Student: The target is a carboxymuconolactone decarboxylase-like domain-containing protein from Thalassospira, and the binder is a 79-residue minibinder. These are the two starting sequences.
Target: MNRFDFAKTSPVLFKGLYHASTVFNANTRLSKMLVEIVKCRVSQLNSCSFCLRMHRDDYLKQGGAQDKIDMLATWRNARDFEPDERAALDWAEKLTLRADTAEIDSSFTALQACFSPEEISELTMAIALINAWNRLGVAQHPFA
Starting binder: QNLEDKDFESFRLMFQMMNEAEDFKEYISKKLGGMDDEEAEEVDDYVTAAEDKAFDLYIKDGGSVEEAMKKYKEALKKY

A model of the two together, with the target as the first chain:
């Protein structure tokens, strides 16, 4: 049922991506709860059920509220999300769904109101990494 | 058939190792009363080496996720 196992077919590339993820986790200034909620949203957008389950479980392990996960798909109209979370989620959606330049510029302006340049750079890396893992997971198996 | 068994073994191993590494670093930090940059880097280097060996058991030597995690946890206990 697997199309391939990336770790076994390309172990050097797998380890490289894994280590980029662990370096991010060890060095980021962003809160783990913010990062996990963003990873959950990106995993929803990319239809990666395995990644979504894992990051949801990590979010809950950190003391996150189940109701916030339940409302995440409708975050734009839910009261459950703070301004910094909303800016991060919008950034994640714009980058994941390949929004146009004007939408990306507007989203970036909202980020600047909440985050330092370093935090914006790190949030962008988190979004890139989860997109990569989501795409590898979905490509590897039809029930990702 | 359980979708998490064979179909996502490498991803399952990855998440288990990351979670274990996080718990281990928290344990060491607590034991030391916090870590300075040099202590944190030393722990990170040790964990990275242990992860690499556990991945090799799974990737190269045909070990199971359970065997790789056992090897990894044993290495962390020796720190």
């Amino acid at each position: 049922m697997n199309r391939f196992d990336f770790a076994k077919t390309s172990p050097v590339l797998f380890k490289g991506l894994y280590h980029a993820s662990t370096v991010f986790n060890a060095n980021t200034r962003l809160s783990k709860m913010l990062v996990e909620i963003v990873k959950c949203r990106v995993s929803q957008l990319n239809s990666c059920s395995f990644c979504l389950r894992m990051h949801r479980d990590d979010y809950l392990k950190q003391g996150g509220a189940q109701d916030k996960i339940d409302m995440l798909a409708t975050w734009r109209n839910a009261r459950d999300f703070e301004p910094d979370e909303r800016a991060a989620l919008d950034w994640a959606e714009k980058l994941t769904l390949r929004a146009d330049t004007a939408e990306i510029d507007s989203s970036f302006t909202a980020l600047q109101a909440c985050f330092s340049p370093e935090e914006i750079s790190e949030l962008t890396m988190a979004i890139a990494l989860i997109n990569a893992w989501n795409r590898l997971g979905v490509a590897q198996h039809p029930f990702a | 058939q359980n979708l998490e068994d064979k179909d996502f073994e490498s991803f399952r191993l990855m998440f288990q190792m990351m979670n274990e590494a996080e718990d281990f670093k928290e344990y060491i930090s607590k034991k030391l009363g916090g870590m300075d940059d040099e202590e944190a880097e030393e722990v990170d280097d040790y964990v990275t080496a242990a992860e690499d060996k556990a991945f090799d058991l799974y990737i190269k030597d045909g070990g199971s996720v359970e065997e790789a995690m056992k090897k990894y946890k044993e290495a962390l206990k020796k720190y």
Where on the target does the binder sit?

Tutor: Mostly on helices. The site runs along target A7, P11, F14, K15, Y18 and T22, then crosses to F50, R53 and M54 and to W133, L136 and G137, with loop residues such as H141 and F143 at one edge. It is greasy and aromatic in the middle, with basic residues K15, K32 and R53 around it. On the binder, helix 2 supplies F11, M14, F15 and M18 to the greasy part, and helix 3 adds F55 and I59. Acidic E4, E22 and D56 form salt bridges with target R53, K32 and K15.

Student: How far can I trust the outcomes?

Tutor: Treat them as forecasts: a structure prediction model supplies both the poses and the binding outcomes here, and no assay has tested them. Each candidate changes the working design, and its mutations are kept only if predicted binding improves.

Student: Start with E22L/D23R, near the end of helix 2. Is it tolerated without loss of affinity?

Tutor: No, affinity is predicted to fall, so the working design stays as it is. E22 and D23 form salt bridges with target K32 and K61. L22 only rests against K32, and R23 makes no steady contact, although binder N19 gains an H-bond to target D58. The likely reason is charge: two acids facing two lysines are replaced by a neutral residue and a basic one.

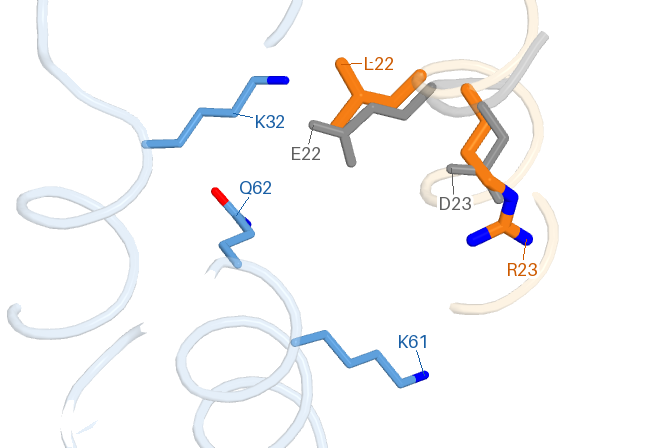
E22L/D23R near target K32, K61 and Q62, with the old side chains gray, the new ones orange and the target blue. The close-ups each come from a single predicted structure, whose polar contacts are dashed; the text follows the consensus of the predictions, so the two can differ.

Student: Next, Y27E/E51S. Should I expect it to leave binding intact, or change it?

Tutor: Leave it roughly intact, by prediction; with no gain, neither mutation is carried forward. Position 27, on helix 2, has no steady target contact before or after. On helix 3, E51 packs on target Y18 and H-bonds to it, while the smaller S51 only grazes Y18 and H19. Binder Y58 also loses its H-bond to target D5. The contacts thin out yet the prediction hardly moves, which may mean that E51 contributes little here.

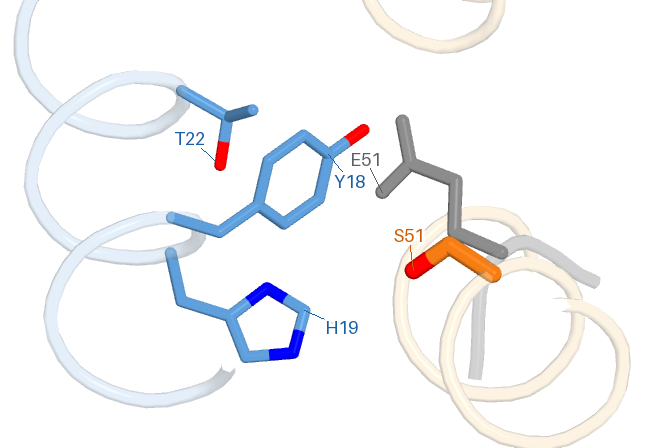
E51S beside target Y18, H19 and T22.

Student: M14F/M18H changes two methionines in the middle of helix 2. Should I prioritize it?

Tutor: No, deprioritize it; predicted binding falls sharply, and the working design is unchanged. M14 packs on target F14, Y18 and W133, and M18 on Y18 and T22. The model can't place the altered binder with confidence, so there are no new contacts to interpret. Perhaps the bulkier ring at 14 fits poorly, or the more polar histidine at 18 suits the greasy surface less well, but the pair can't say which matters.

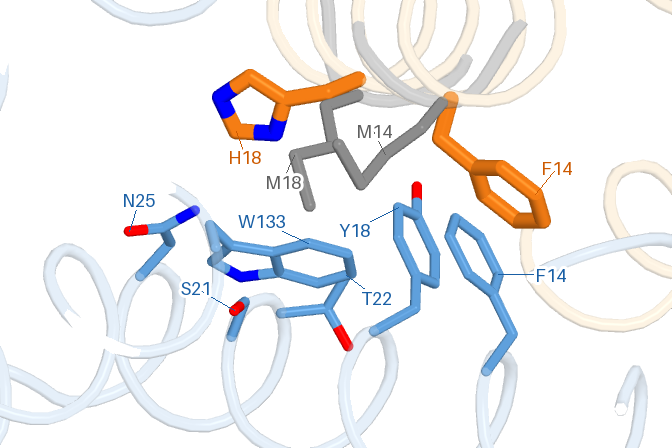
M14F/M18H with target F14, Y18, S21, T22, N25 and W133.

Student: Were the binder to carry E22L/I59Q, how would it fare against the working design?

Tutor: Likely worse, so neither is kept. L22 again gives up the salt bridge with target K32, this time for a glancing touch. On helix 3, I59 packs on target A7 and P11, and Q59 keeps only P11. Binder F8 also loses target F143. A polar side chain probably suits the A7/P11 patch less well than isoleucine, though the two losses can't be weighed separately.

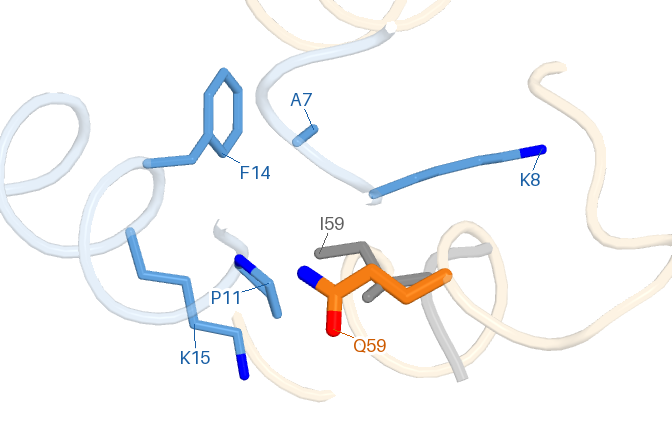
I59Q near target A7, K8, P11, F14 and K15.

Student: Is M17I/E51Y tolerated without loss of affinity?

Tutor: No, the model predicts a loss, and the working design stands. Position 17 on helix 2 skims target Y18 either way. Y51 still packs on Y18 but lacks the H-bond E51 makes. Elsewhere, binder F11 gains target F14 and F55 gains A7, while F8 loses F143. With contacts both won and lost, this list doesn't really explain the drop.

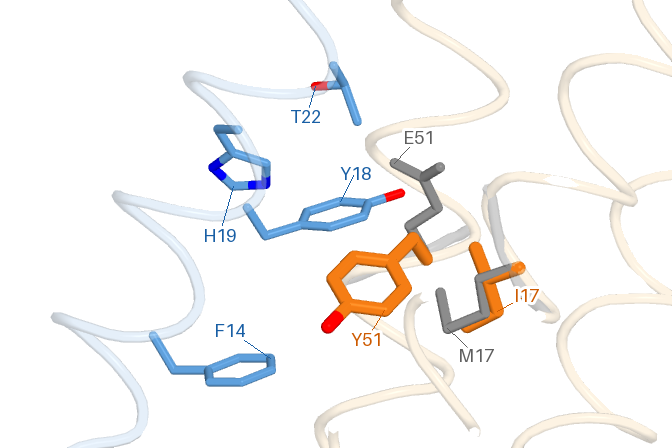
M17I/E51Y around target F14, Y18, H19 and T22.

Student: And M18V/D56W: should I expect binding to hold or change?

Tutor: Change, for the much worse, according to the prediction; both mutations are dropped. M18 packs on target Y18 and T22, and D56 on helix 3 forms a salt bridge with K15. Again the model offers no trustworthy pose. Tryptophan has no negative charge to pair with K15, and valine is shorter than methionine, so either change could plausibly hurt.

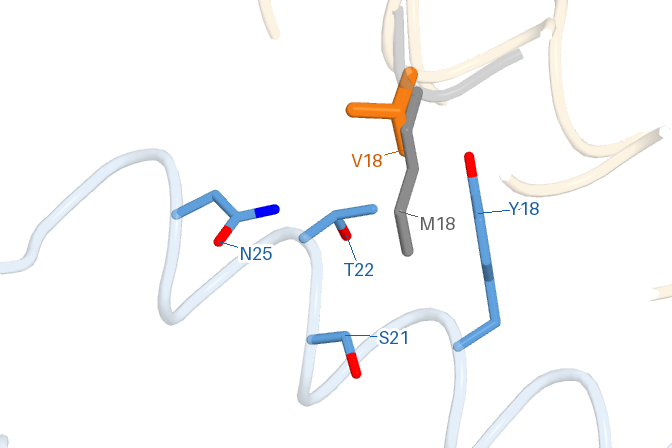
M18V near target Y18, S21, T22 and N25.

Student: Should I prioritize F15N/I59V when choosing binders to make?

Tutor: No, predicted binding falls, and the working design carries on unaltered. F15 on helix 2 packs on target F50, M54 and H55; N15 keeps only M54. V59 holds on to P11 but loses A7. Both new side chains are smaller, and N15 is polar as well, so lost greasy contact is a reasonable inference for the pair.

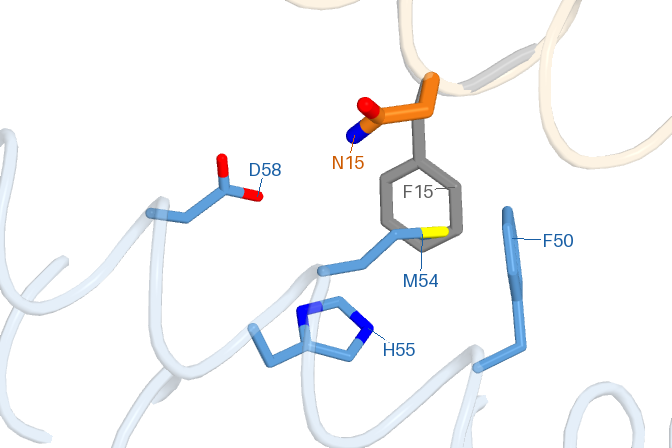
F15N facing target F50, M54, H55 and D58.

Student: What about L3E/F15E? How would it fare?

Tutor: Likely worse than the working design, which is retained. L3, on helix 1, has no steady contact, and E3 merely brushes target M1. E15, like N15 before it, keeps M54 and loses F50 and H55. Replacing an aromatic with a charged side chain probably costs packing, although L3E isn't tested alone.

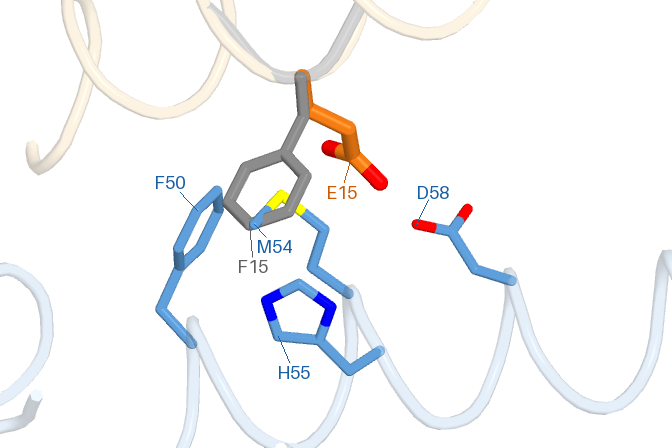
F15E facing target F50, M54, H55 and D58.

Student: Is M17R/M18Q tolerated?

Tutor: No, a large loss of affinity is predicted, and neither mutation stays. M17 only skims target Y18, whereas M18 packs on Y18 and T22. The new pose is too uncertain to read. H, V and Q at position 18 have now all appeared in badly ranked pairs, which hints that methionine matters there, but each had a partner mutation.

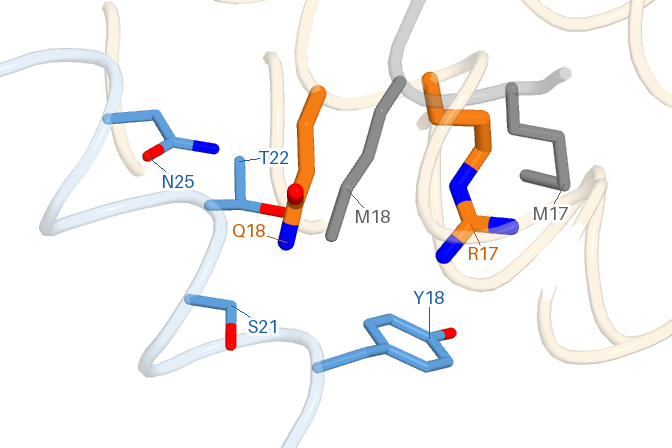
M17R/M18Q with target Y18, S21, T22 and N25.

Student: D7E/F8N sits at the end of helix 1 and in the loop after it. Should I expect binding to change?

Tutor: Change, for the better, by prediction, so both mutations enter the working design. D7 packs on target H141 and H-bonds to it; E7 packs on M1 instead. F8 packs on F50, H141, F143 and A144, while N8 keeps only F50. Binder F11 picks up Q140. On a simple tally more contact is lost than gained, so the contacts don't explain the improvement. It belongs to the pair, since neither mutation is tried alone.

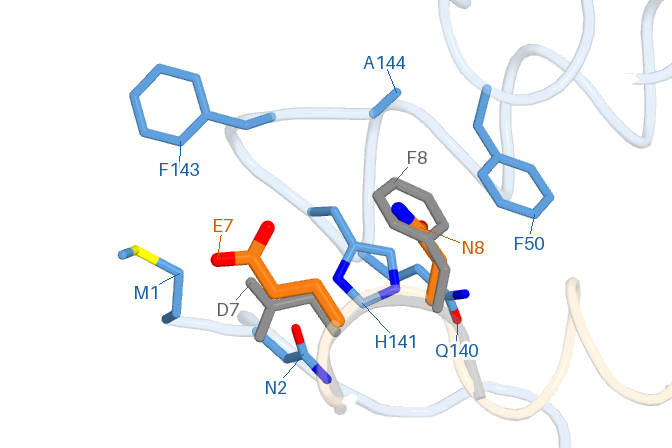
D7E/F8N near target M1, N2, F50, Q140, H141, F143 and A144.

Student: On that new working design, should I prioritize M14A/E51Q?

Tutor: Yes, prioritize it; a large rise in binding is predicted, and both mutations are carried forward. A14 still packs on target F14, Y18 and W133 despite its small size. Q51 packs on Y18 and T22 and H-bonds to T22, where E51 H-bonds to Y18. Around them, binder S10 and F11 gain target F14 and F15 gains C51, while S10 loses its H-bond to D5, F11 loses C51 and F15 loses H55. One inference is that a smaller residue at 14 lets its neighbors settle closer, but the credit can't be divided between the two.

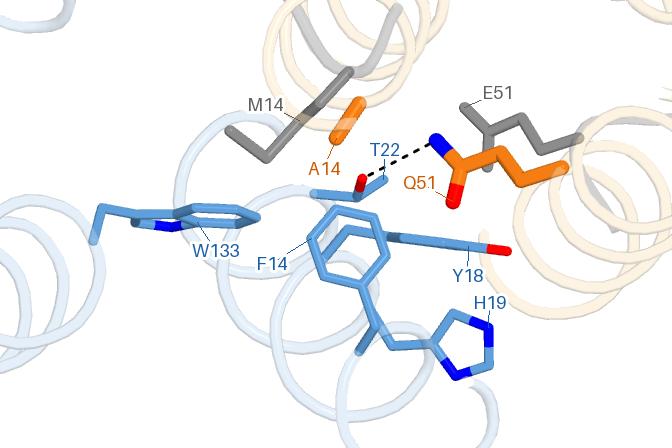
M14A/E51Q around target F14, Y18, H19, T22 and W133.

Student: Were the binder now to carry E4Y/A40Y, how would it fare?

Tutor: Likely worse, so the working design keeps E4 and A40. E4 on helix 1 packs on target F50 and forms a salt bridge with R53. Y4 packs on F143 instead, and Y40 on helix 3 barely reaches N27. Losing the negative charge opposite R53 is the likeliest reason.

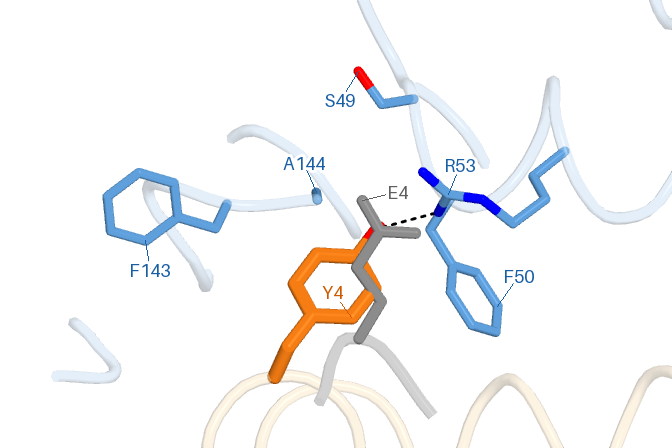
E4Y near target S49, F50, R53, F143 and A144.

Student: Is M17E/Q51L tolerated without loss of affinity?

Tutor: No, the predicted loss is large, and the working design is untouched. M17 now packs on target Y18, and Q51 both packs on Y18 and T22 and H-bonds to T22. The candidate has no reliable pose. Leucine can't make that side-chain H-bond, and glutamate puts a charge beside an aromatic ring; either might contribute.

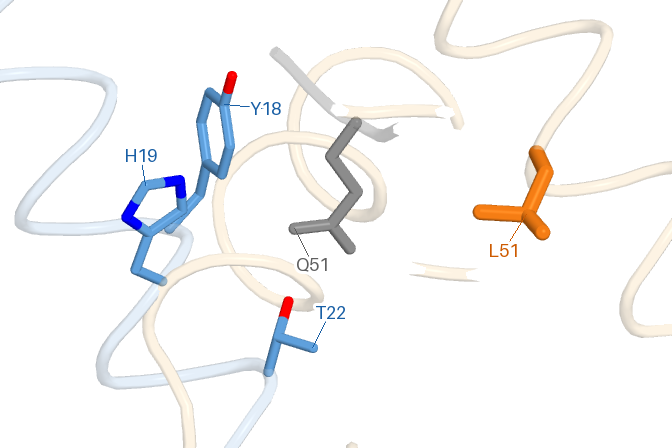
Q51L, laid onto the working design's pose, beside target Y18, H19 and T22.

Student: Should I expect E4Q/F11R to leave binding intact?

Tutor: No, expect it to change, for the much worse by prediction; neither is kept. Q4 loses both the salt bridge with target R53 and the packing on F50. F11, on helix 2, packs on F14, F50, W133, L136 and G137, and R11 keeps only F50. The damage spreads: binder A14 loses F14 and W133, and F15 trades F50 for D58. Q51 gains an H-bond to Y18 and Y58 packs on K8, apparently too little to compensate. A charged side chain in a greasy pocket is a likely part of the problem.

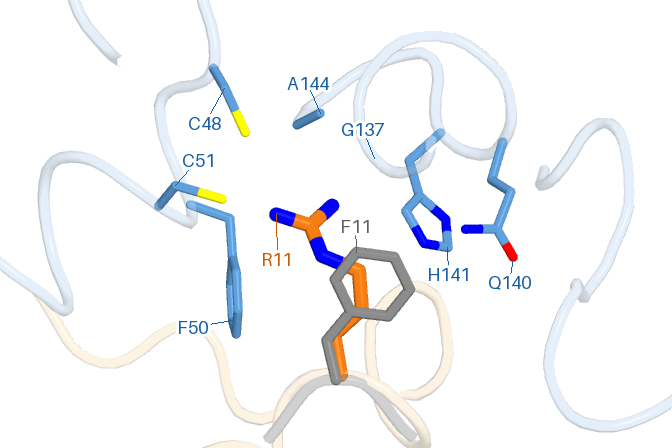
F11R near target C48, F50, C51, G137, Q140, H141 and A144.

Student: F11L/F15L stays greasy. Should I prioritize it?

Tutor: No, deprioritize it; binding is predicted to fall, and both phenylalanines stay. L11 keeps only target F50 of F11's five partners. F15 packs on F50, C51, M54 and W133, and L15 keeps only M54. Being greasy is apparently not enough: leucine lacks the aromatic ring and covers less here.

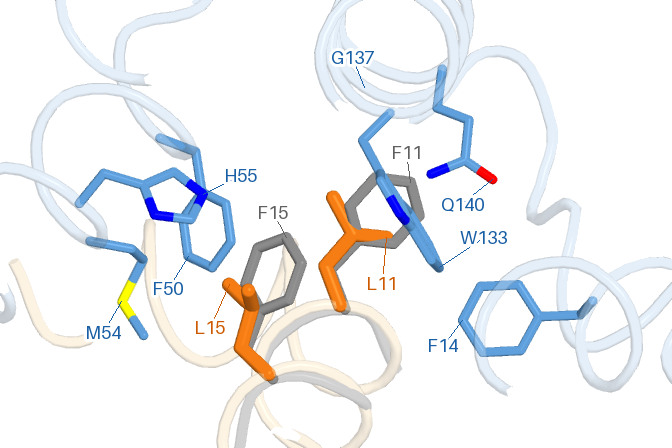
F11L/F15L around target F14, F50, M54, H55, W133, G137 and Q140.

Student: How would E22K/F55Y fare against the working design?

Tutor: Likely worse, so it isn't adopted. E22 packs on target N25 and K32 and has a salt bridge with K32; K22 keeps only N25. On helix 3, Y55 gains an H-bond to the backbone of target A7 and still packs on F14, K15 and Y18, but loses its packing on A7 and P11. Elsewhere, binder E4 loses its salt bridge with R53 and I59 loses A7, while E7 gains N2 and binder K60 no longer crowds the like-charged K15. Placing a lysine opposite K32 is the plainest reason, though F55Y may share the blame.

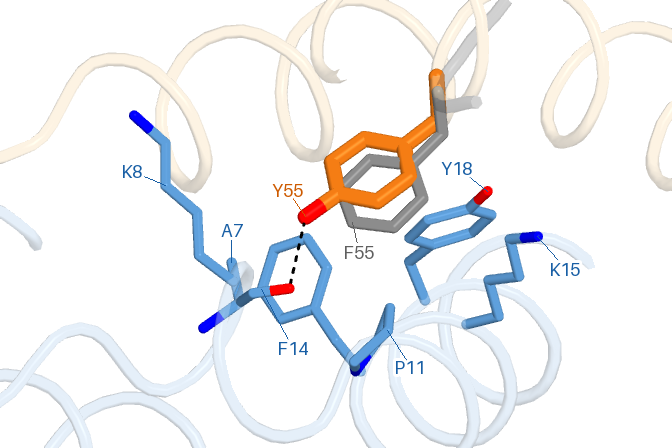
F55Y near target A7, K8, P11, F14, K15 and Y18.

Student: Is F11W/Q51M tolerated?

Tutor: No, affinity is predicted to drop steeply, and the working design remains. F11's five greasy contacts and Q51's H-bond to target T22 are both at stake, and the model finds no dependable pose. Tryptophan may be too large for F11's place, and methionine can't replace glutamine's H-bond, but the pair leaves the cause open.

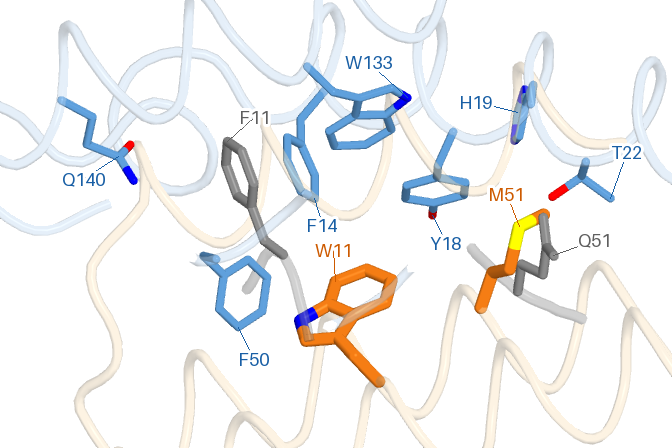
F11W/Q51M, laid onto the working design's pose, with target F14, Y18, H19, T22, F50, W133 and Q140.

Student: Then F15E/K25H, both on helix 2. Should I expect binding to change?

Tutor: Leave it about the same, by prediction, so neither is carried forward. E15 keeps target M54 but loses F50, C51 and W133, and sits near the like-charged D58. K25 packs on A26 and H-bonds to N27; H25 still packs on A26 and H-bonds to its backbone instead. Binder A14 loses W133, and M18 swaps Y18 for T22. Those losses would suggest a decline, so the contacts don't account for the tie.

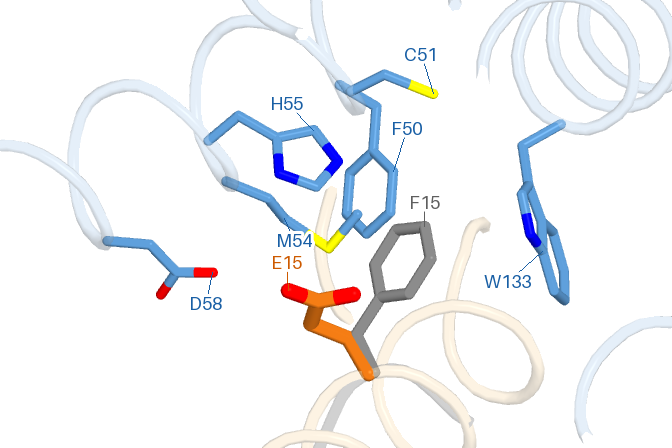
F15E near target F50, C51, M54, H55, D58 and W133.

Student: So which design ends up best?

Tutor: The one carrying D7E/F8N and M14A/E51Q, predicted to bind far better than the starting design.
Final binder: QNLEDKENESFRLAFQMMNEAEDFKEYISKKLGGMDDEEAEEVDDYVTAAQDKAFDLYIKDGGSVEEAMKKYKEALKKY

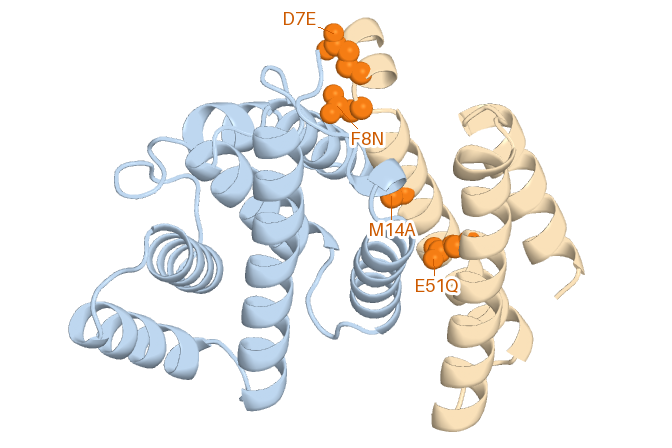
The whole final complex, with the target pale blue, the binder pale orange and the side chains that differ from the start shown as orange spheres.

Student: What does this target want from a binder?

Tutor: The predictions favor a greasy helix 2 with acids around it. F11 looks central: R, L and W there all come in worse pairs, so keep phenylalanine against target F14, F50 and W133. At 14, alanine belongs to the best pair and phenylalanine to a poor one, which favors a small residue. M18 is best left alone, since H, V and Q all accompany large losses. M17 is less clear, but I, R and E bring no gain.

F15 packs well, yet the evidence is mixed: N, L and E come in worse pairs, while E with K25H roughly ties. On helix 3, F55 and I59 suit the greasy stretch by target A7, P11 and F14; no substitute at either improves the prediction.

For charge, keep acids at E4, E22 and D56, opposite target R53, K32 and K15, and avoid neutral or basic replacements. At 51, glutamine, which can both pack and H-bond, is in the best pair; serine ties in the earlier background, and Y, L and M come in worse pairs. Near the loops, E7 and N8 are favored together, for reasons the contacts don't show. Nearly every result comes from a pair, so single mutations at 14, 15 and 51 would be the most informative next comparisons.